Fitting a Minibinder to Ribosome-Binding Factor A

A threonine stood in the middle of the site, a small polar side chain in a strand otherwise rich in valine and leucine. It belonged to our target, ribosome-binding factor A from Candidatus Jorgensenbacteria, or possibly one domain of that protein. All the structures and binding effects described here were computed, and it would take experiments to confirm them.

The target sequence: MREYRNLKIASVIQAALGQVLIRDFDFEGVVVTVLTVEVSPDLLQAKIGLGVLPREKELEVVTALNGSHRRLEHLLLKQMRIRNSPNLVFEISA

The starting minibinder, 92 residues long: MELKRISEREKRRYIRKARKAKSAEELLEVLEELEAAGYSGGMNELLKAVNERIRKLAPGFQPKMGDVSEEIHREVVRHYIRVLRRAIKKMQ

Predicted complex (target, then binder):
Amino acid sequence: MREYRNLKIASVIQAALGQVLIRDFDFEGVVVTVLTVEVSPDLLQAKIGLGVLPREKELEVVTALNGSHRRLEHLLLKQMRIRNSPNLVFEISA
Amino acid sequence: MELKRISEREKRRYIRKARKAKSAEELLEVLEELEAAGYSGGMNELLKAVNERIRKLAPGFQPKMGDVSEEIHREVVRHYIRVLRRAIKKMQ
């Protein structure tokens, strides 16, 4: 089913993004965690829900990651075996 | 709540408990006990040890922790509880 492909890809993206954030990004005084990944049925978009502390840093982190989405997509391809990364959109998870 | 700094003795005790946890469920129990104790500061080394253990026990959830202000240590404990609860639910 298409939904199973979405879920498997979402899990792989979540783990890969966690490693990329640990290795390739540095946010001063921040805790950041990828809490959710939702991949669209056509596999072209992924919404990434973040937990960020402290709260006053939430906008800074989301803005920086959305501004770096092409770099992140490239790094994600290097971590994964897919030929194209979905377009990544970052938001604060509820 | 008032700032309540963890003593060195209690900090070492919780670090040992975190490092000995063999599952996300066991680590969650350690963090729930820690949260209930009400500490709000002095936990930098402890929270880093917990972060490393989460990375091993819940590999899909890999929090990145910088050097955070002591003022948010209680919030970080609660965040790690949130992470572990999500990881446990995903495994079931």

At the start, a long binder loop ran beside the target strand that carried that threonine, T33, and made backbone hydrogen bonds to target V30 and V32. The binder's fourth helix lay across target V31, T33, L35 and L53. A script chose mutations in the binder, and each candidate was compared with the template, meaning the best design up to that point.

We began with F61L, and the model judged the candidate less likely to bind. In the binder's loop, the phenylalanine had touched both Q14 on a target helix and L35 on the strand. Leucine kept only L35, and farther along the loop, binder G66 lost its backbone bond to target V30. The smaller side chain may have filled the space between helix and strand less well.

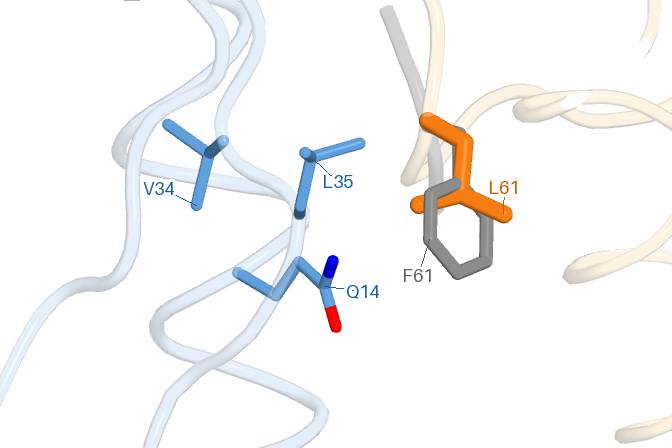
F61L beside target Q14, V34 and L35, with the old side chain in gray, the new one in orange and target residues in blue. Each close-up shows one of several predicted models, with close polar atoms joined by dashes; the text follows the consensus of the predictions, so the two can differ.

F61H together with I72Q made predicted binding far less likely. The isoleucine, in the fourth helix, had rested against target L53 and P54, so both mutations put polar groups where hydrophobic ones had been. The model could not place this binder reliably, which left no new contacts to read and no way to divide the blame.

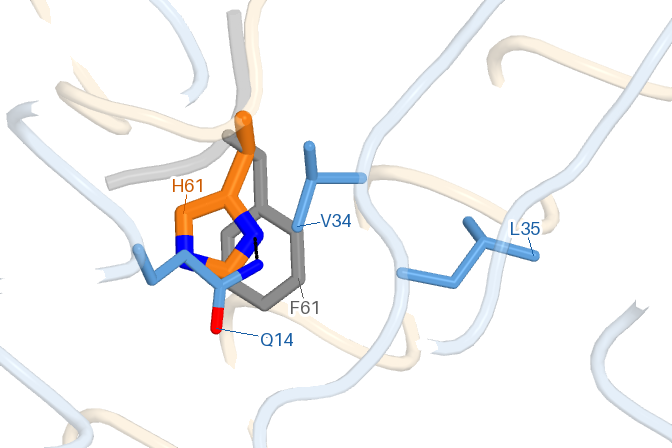
F61H with target Q14, V34 and L35.

The pair P63L and R82L was also much less likely to bind, by the model. Leucine in the loop still touched target T33, as proline had, but binder F61 came away from target Q14 and L35. In the helix, R82 had hydrogen-bonded to the backbone of target S93 and A94, which a leucine side chain could not do. Either a looser loop or the missing arginine could have mattered.

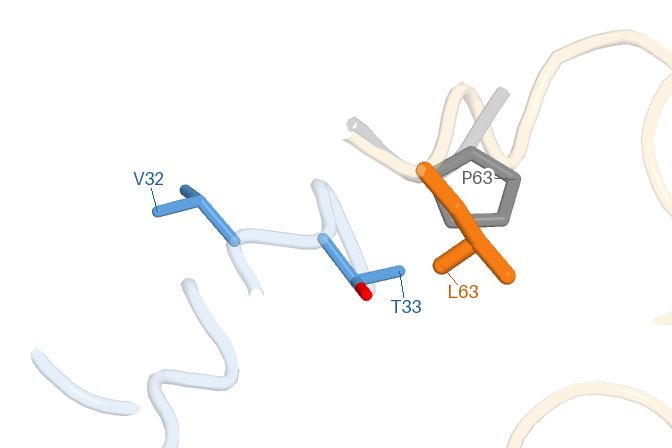
P63L next to target V32 and T33.

G66A left the computed likelihood of binding about where it was. Alanine preserved the glycine's backbone bond to target V30, as a side-chain swap often can, although some contacts elsewhere dropped out. The loop apparently had room for a methyl group here, with no clear benefit. The starting design remained the template.

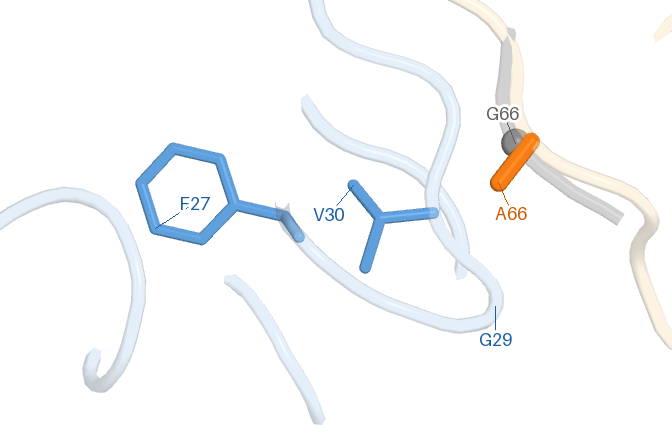
G66A near target F27, G29 and V30.

With V83S, the model rated binding far less likely. This valine in the fourth helix had sat against target T33, whereas serine only grazed T33 and L35. Binder V76 also lost its contact with target L53. Threonine has a methyl group as well as a hydroxyl, and the result suggested that nonpolar cover served it better from this position than a small polar neighbor did.

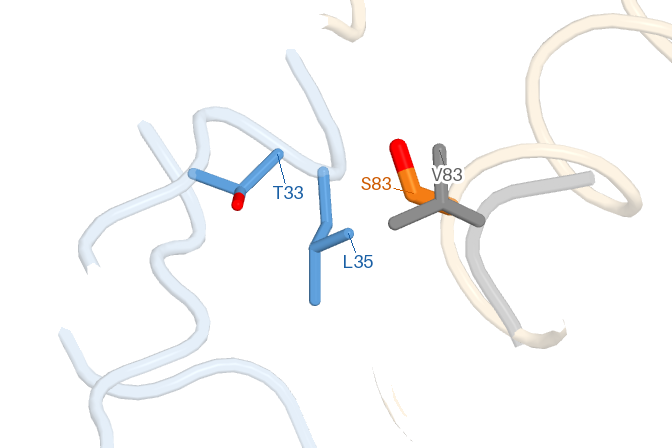
V83S facing target T33 and L35.

A candidate carrying V68Y and R86L was about as likely to bind as the template, in the model's estimate. The loop valine had touched target G29 and V30, and the larger tyrosine touched G29 and V31. In the helix, leucine kept the arginine's contact with target L35 but gave up its hydrogen bond to the backbone of A94. Both changes may have been harmless, or they may have offset each other.

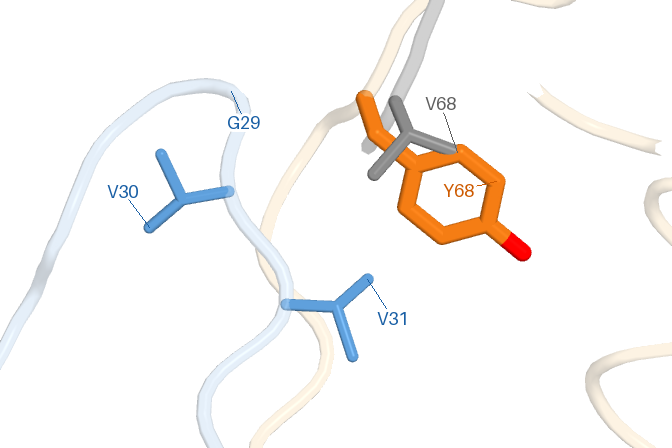
V68Y alongside target G29, V30 and V31.

Combining F61L with K90R gave a design predicted to be less likely to bind. This time the leucine merely brushed target Q14 and the strand from T33 to L35. The lysine, in the fourth helix, had hydrogen-bonded to target Q14, and arginine kept the charge without reproducing the bond. Since F61L had been unfavorable alone, the result said little about the arginine.

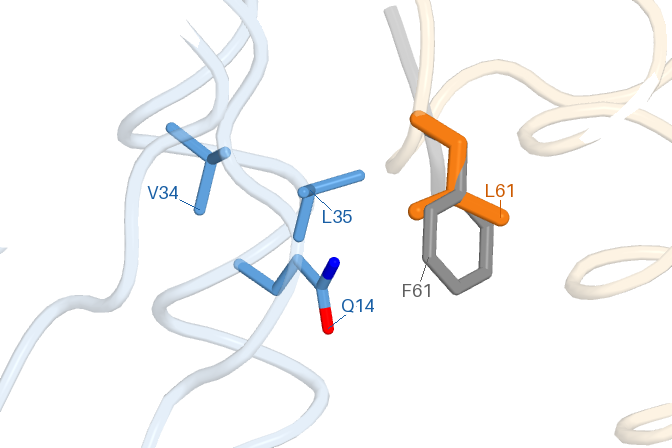
F61L near target Q14, V34 and L35.

P63D lowered the modelled chance of binding. Aspartate turned the proline's contact with target T33 into a hydrogen bond, but next door, binder Q62 lost its hold on target A15 and G18 and met I22 instead. A new hydrogen bond was not necessarily a gain, since a charged group pays to shed its water, and proline's ring may have been holding the loop in shape.

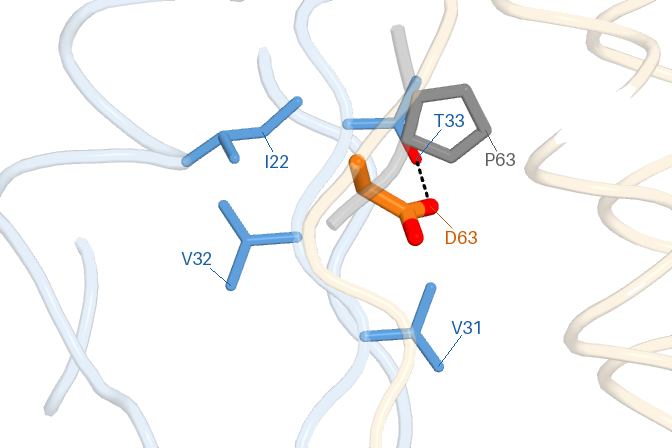
P63D among target I22, V31, V32 and T33.

The opposite charge, P63K, likewise came out less likely to bind in the model. Lysine made a backbone bond to target V32 in place of the contact with T33. Binder Q62 again left target A15 and G18, and binder F61 left target L35. With acidic, basic and, in a pair, hydrophobic replacements all faring poorly, the simplest inference was that the loop benefited from proline's rigidity.

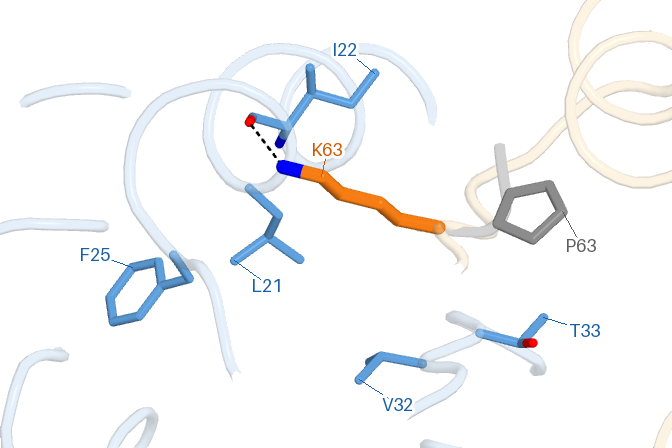
P63K with target L21, I22, F25, V32 and T33.

For F61I, the prediction was again a design less likely to bind. Isoleucine only skimmed target Q14, T33 and V34, where phenylalanine had lain against Q14 and L35, and binder V83 slipped off target T33. Being hydrophobic did not seem to be enough at this position, perhaps because a branched side chain lacked the reach and flat face of the ring.

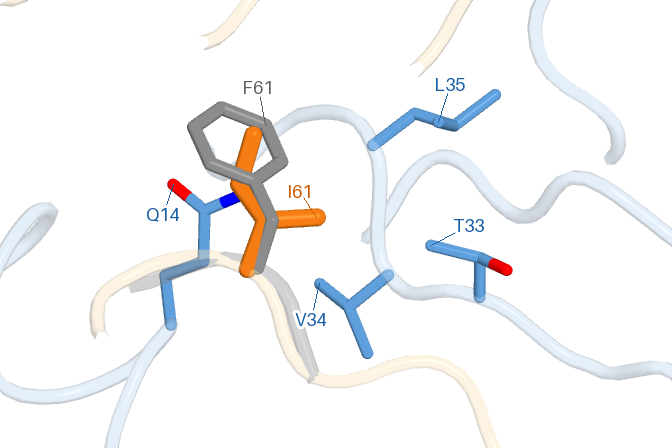
F61I beside target Q14, T33, V34 and L35.

F61Y with R82H made no appreciable difference to how likely the model found binding. Tyrosine kept the contact with target Q14 but not L35, while histidine traded the arginine's bonds at the end of the target chain for a contact with L35. That fitted a preference for a large ring at binder position 61, though the histidine might have been compensating. The template was still the starting design.

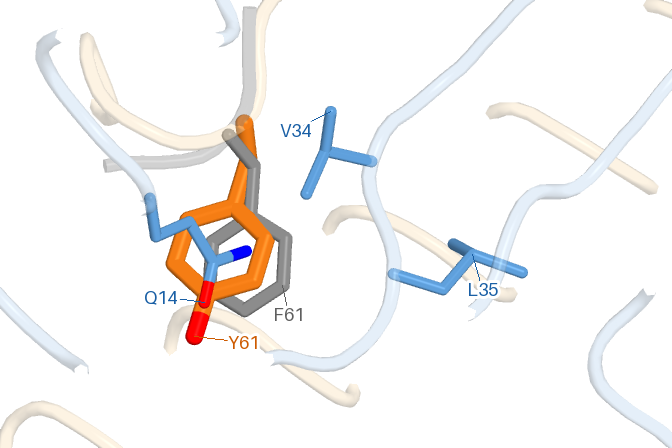
F61Y with target Q14, V34 and L35.

G66T and I72T together produced a candidate more likely to bind, by the model. T66 retained the backbone bond to target V30 and added hydrogen bonds to the backbone of F27, G29 and V30. Exposed backbone in a target loop suits a short side chain with a hydroxyl, something neither glycine nor alanine had offered. In the helix, T72 kept the isoleucine's contacts with target L53 and P54, and binder Y80 now reached target V31.

The new bonds were a plausible explanation, but neither mutation was tested alone. Binder Q62 lost its bond to target A15 here too, so that bond was evidently dispensable. Both threonines were carried forward in the new template.

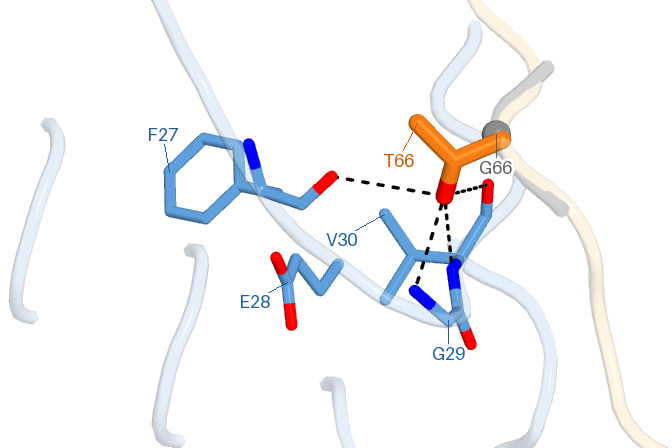
G66T beside target F27, E28, G29 and V30.

Adding G60L to that template made predicted binding more likely. The loop glycine had hardly reached target Q14 and A15, whereas leucine settled against S11 and Q14 on the target helix. Binder K64 gained a hydrogen bond to the backbone of target L21, and binder K90 lost its bond to target Q14. Polar residues also have carbon surfaces, and leucine probably helped by covering ones that glycine had left open. This candidate became the template.

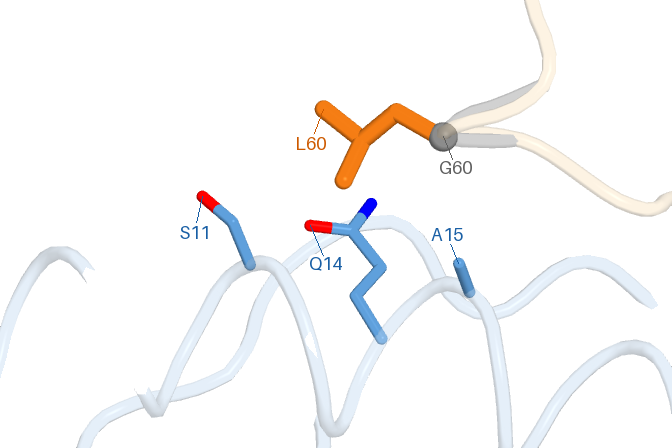
G60L next to target S11, Q14 and A15.

When F61L was paired with E75L, the model found the candidate less likely to bind than the new template. L61 gave up the phenylalanine's contact with target L35 and only grazed Q14 and V34, while binder K64 lost its bond to target L21. In the helix, L75 touched target L53, as glutamate had. The decline matched the earlier behavior of F61L, so the effect of E75L stayed uncertain.

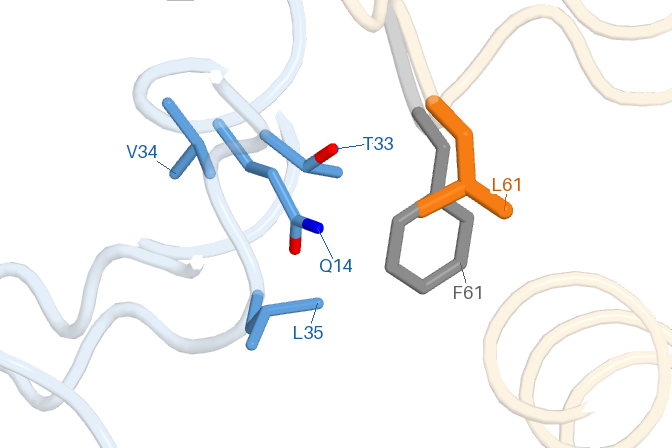
F61L with target Q14, T33, V34 and L35.

F61R plus T66V was far less likely to bind, according to the model. Arginine put a charge where the ring had met target L35. Valine had threonine's shape but no hydroxyl to offer the backbone of target G29 and V30. No dependable arrangement of the complex emerged, so these remained chemical suspicions, and either mutation could have been responsible.

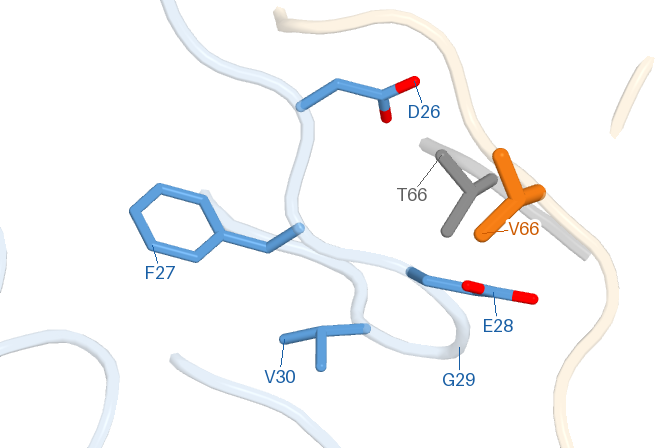
T66V near the target loop from D26 to V30.

After E70D, the modelled likelihood of binding was essentially unchanged. Neither glutamate nor aspartate at this position in the fourth helix made lasting contact with the target. Shortening the side chain while keeping its charge presumably disturbed little, and the template was retained.

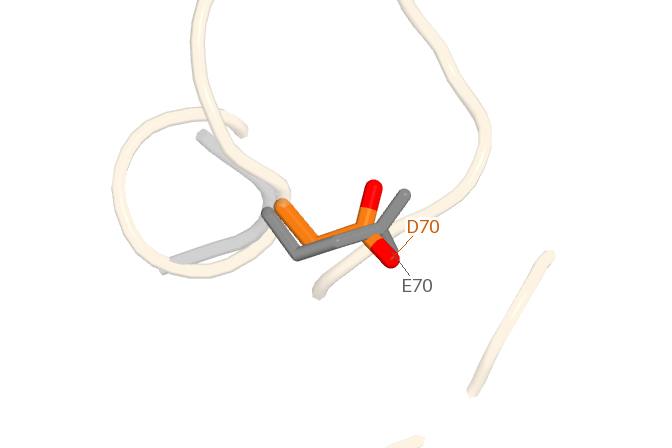
E70D, with no target residue close enough to be drawn.

P59Y and T72W yielded a candidate that the model considered much less likely to bind. The loop proline had lightly touched target A15, and tyrosine found no stable partner. Tryptophan still met target L53 and P54, but binder E75 lost L53, and binder K64 lost its bond to target L21. The bulky ring may have crowded the helix, or removing proline may have loosened the loop; the contacts did not settle which.

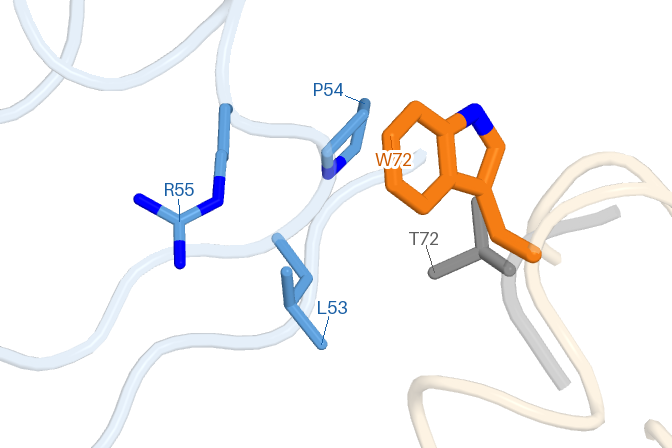
T72W beside target L53, P54 and R55.

The best design overall therefore carried G60L, G66T and I72T. By the model it was more likely to bind than the starting design, and its interface was predicted with confidence.

Its sequence: MELKRISEREKRRYIRKARKAKSAEELLEVLEELEAAGYSGGMNELLKAVNERIRKLAPLFQPKMTDVSEETHREVVRHYIRVLRRAIKKMQ

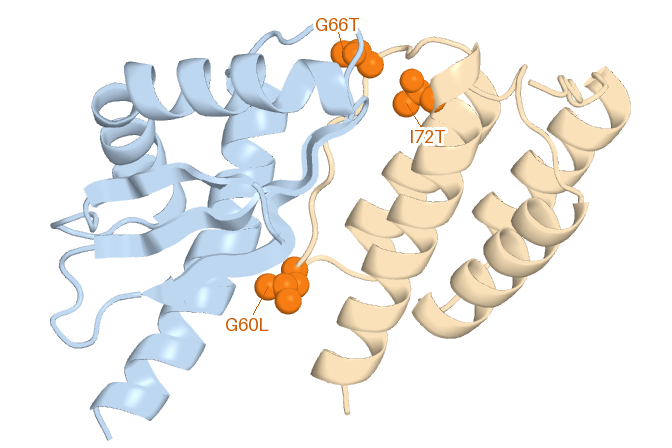
The whole final complex, with the target in pale blue, the binder in pale orange and the side chains that differ from the start as orange spheres.

What the predictions favored for this target was a binder loop fitted closely along the strand, with backbone bonds from binder K64 and T66 to target V32 and V30. Within that loop they favored leucine at 60 against target S11 and Q14, phenylalanine or possibly tyrosine at 61 near target L35, and proline at 63 over target T33. Threonine at 66 offered a hydroxyl to the target's loop backbone, though its benefit was seen only together with threonine at 72. Binder K64, which also gripped the backbone of target L21, I22 and F25, was never varied.

In the fourth helix, the favored design set that modest threonine at 72 against target L53 and P54. The untested V76, H79 and Y80 covered target V31, T33 and L53 between them. Valine was strongly preferred to serine at binder position 83, even though it was not among the final design's main contacts. The predictions argued against leucine or isoleucine at 61 and against charged replacements for P63. More tentatively, because these came only in pairs, they discouraged histidine or arginine at 61, valine at 66, glutamine or tryptophan at 72, and giving up P59.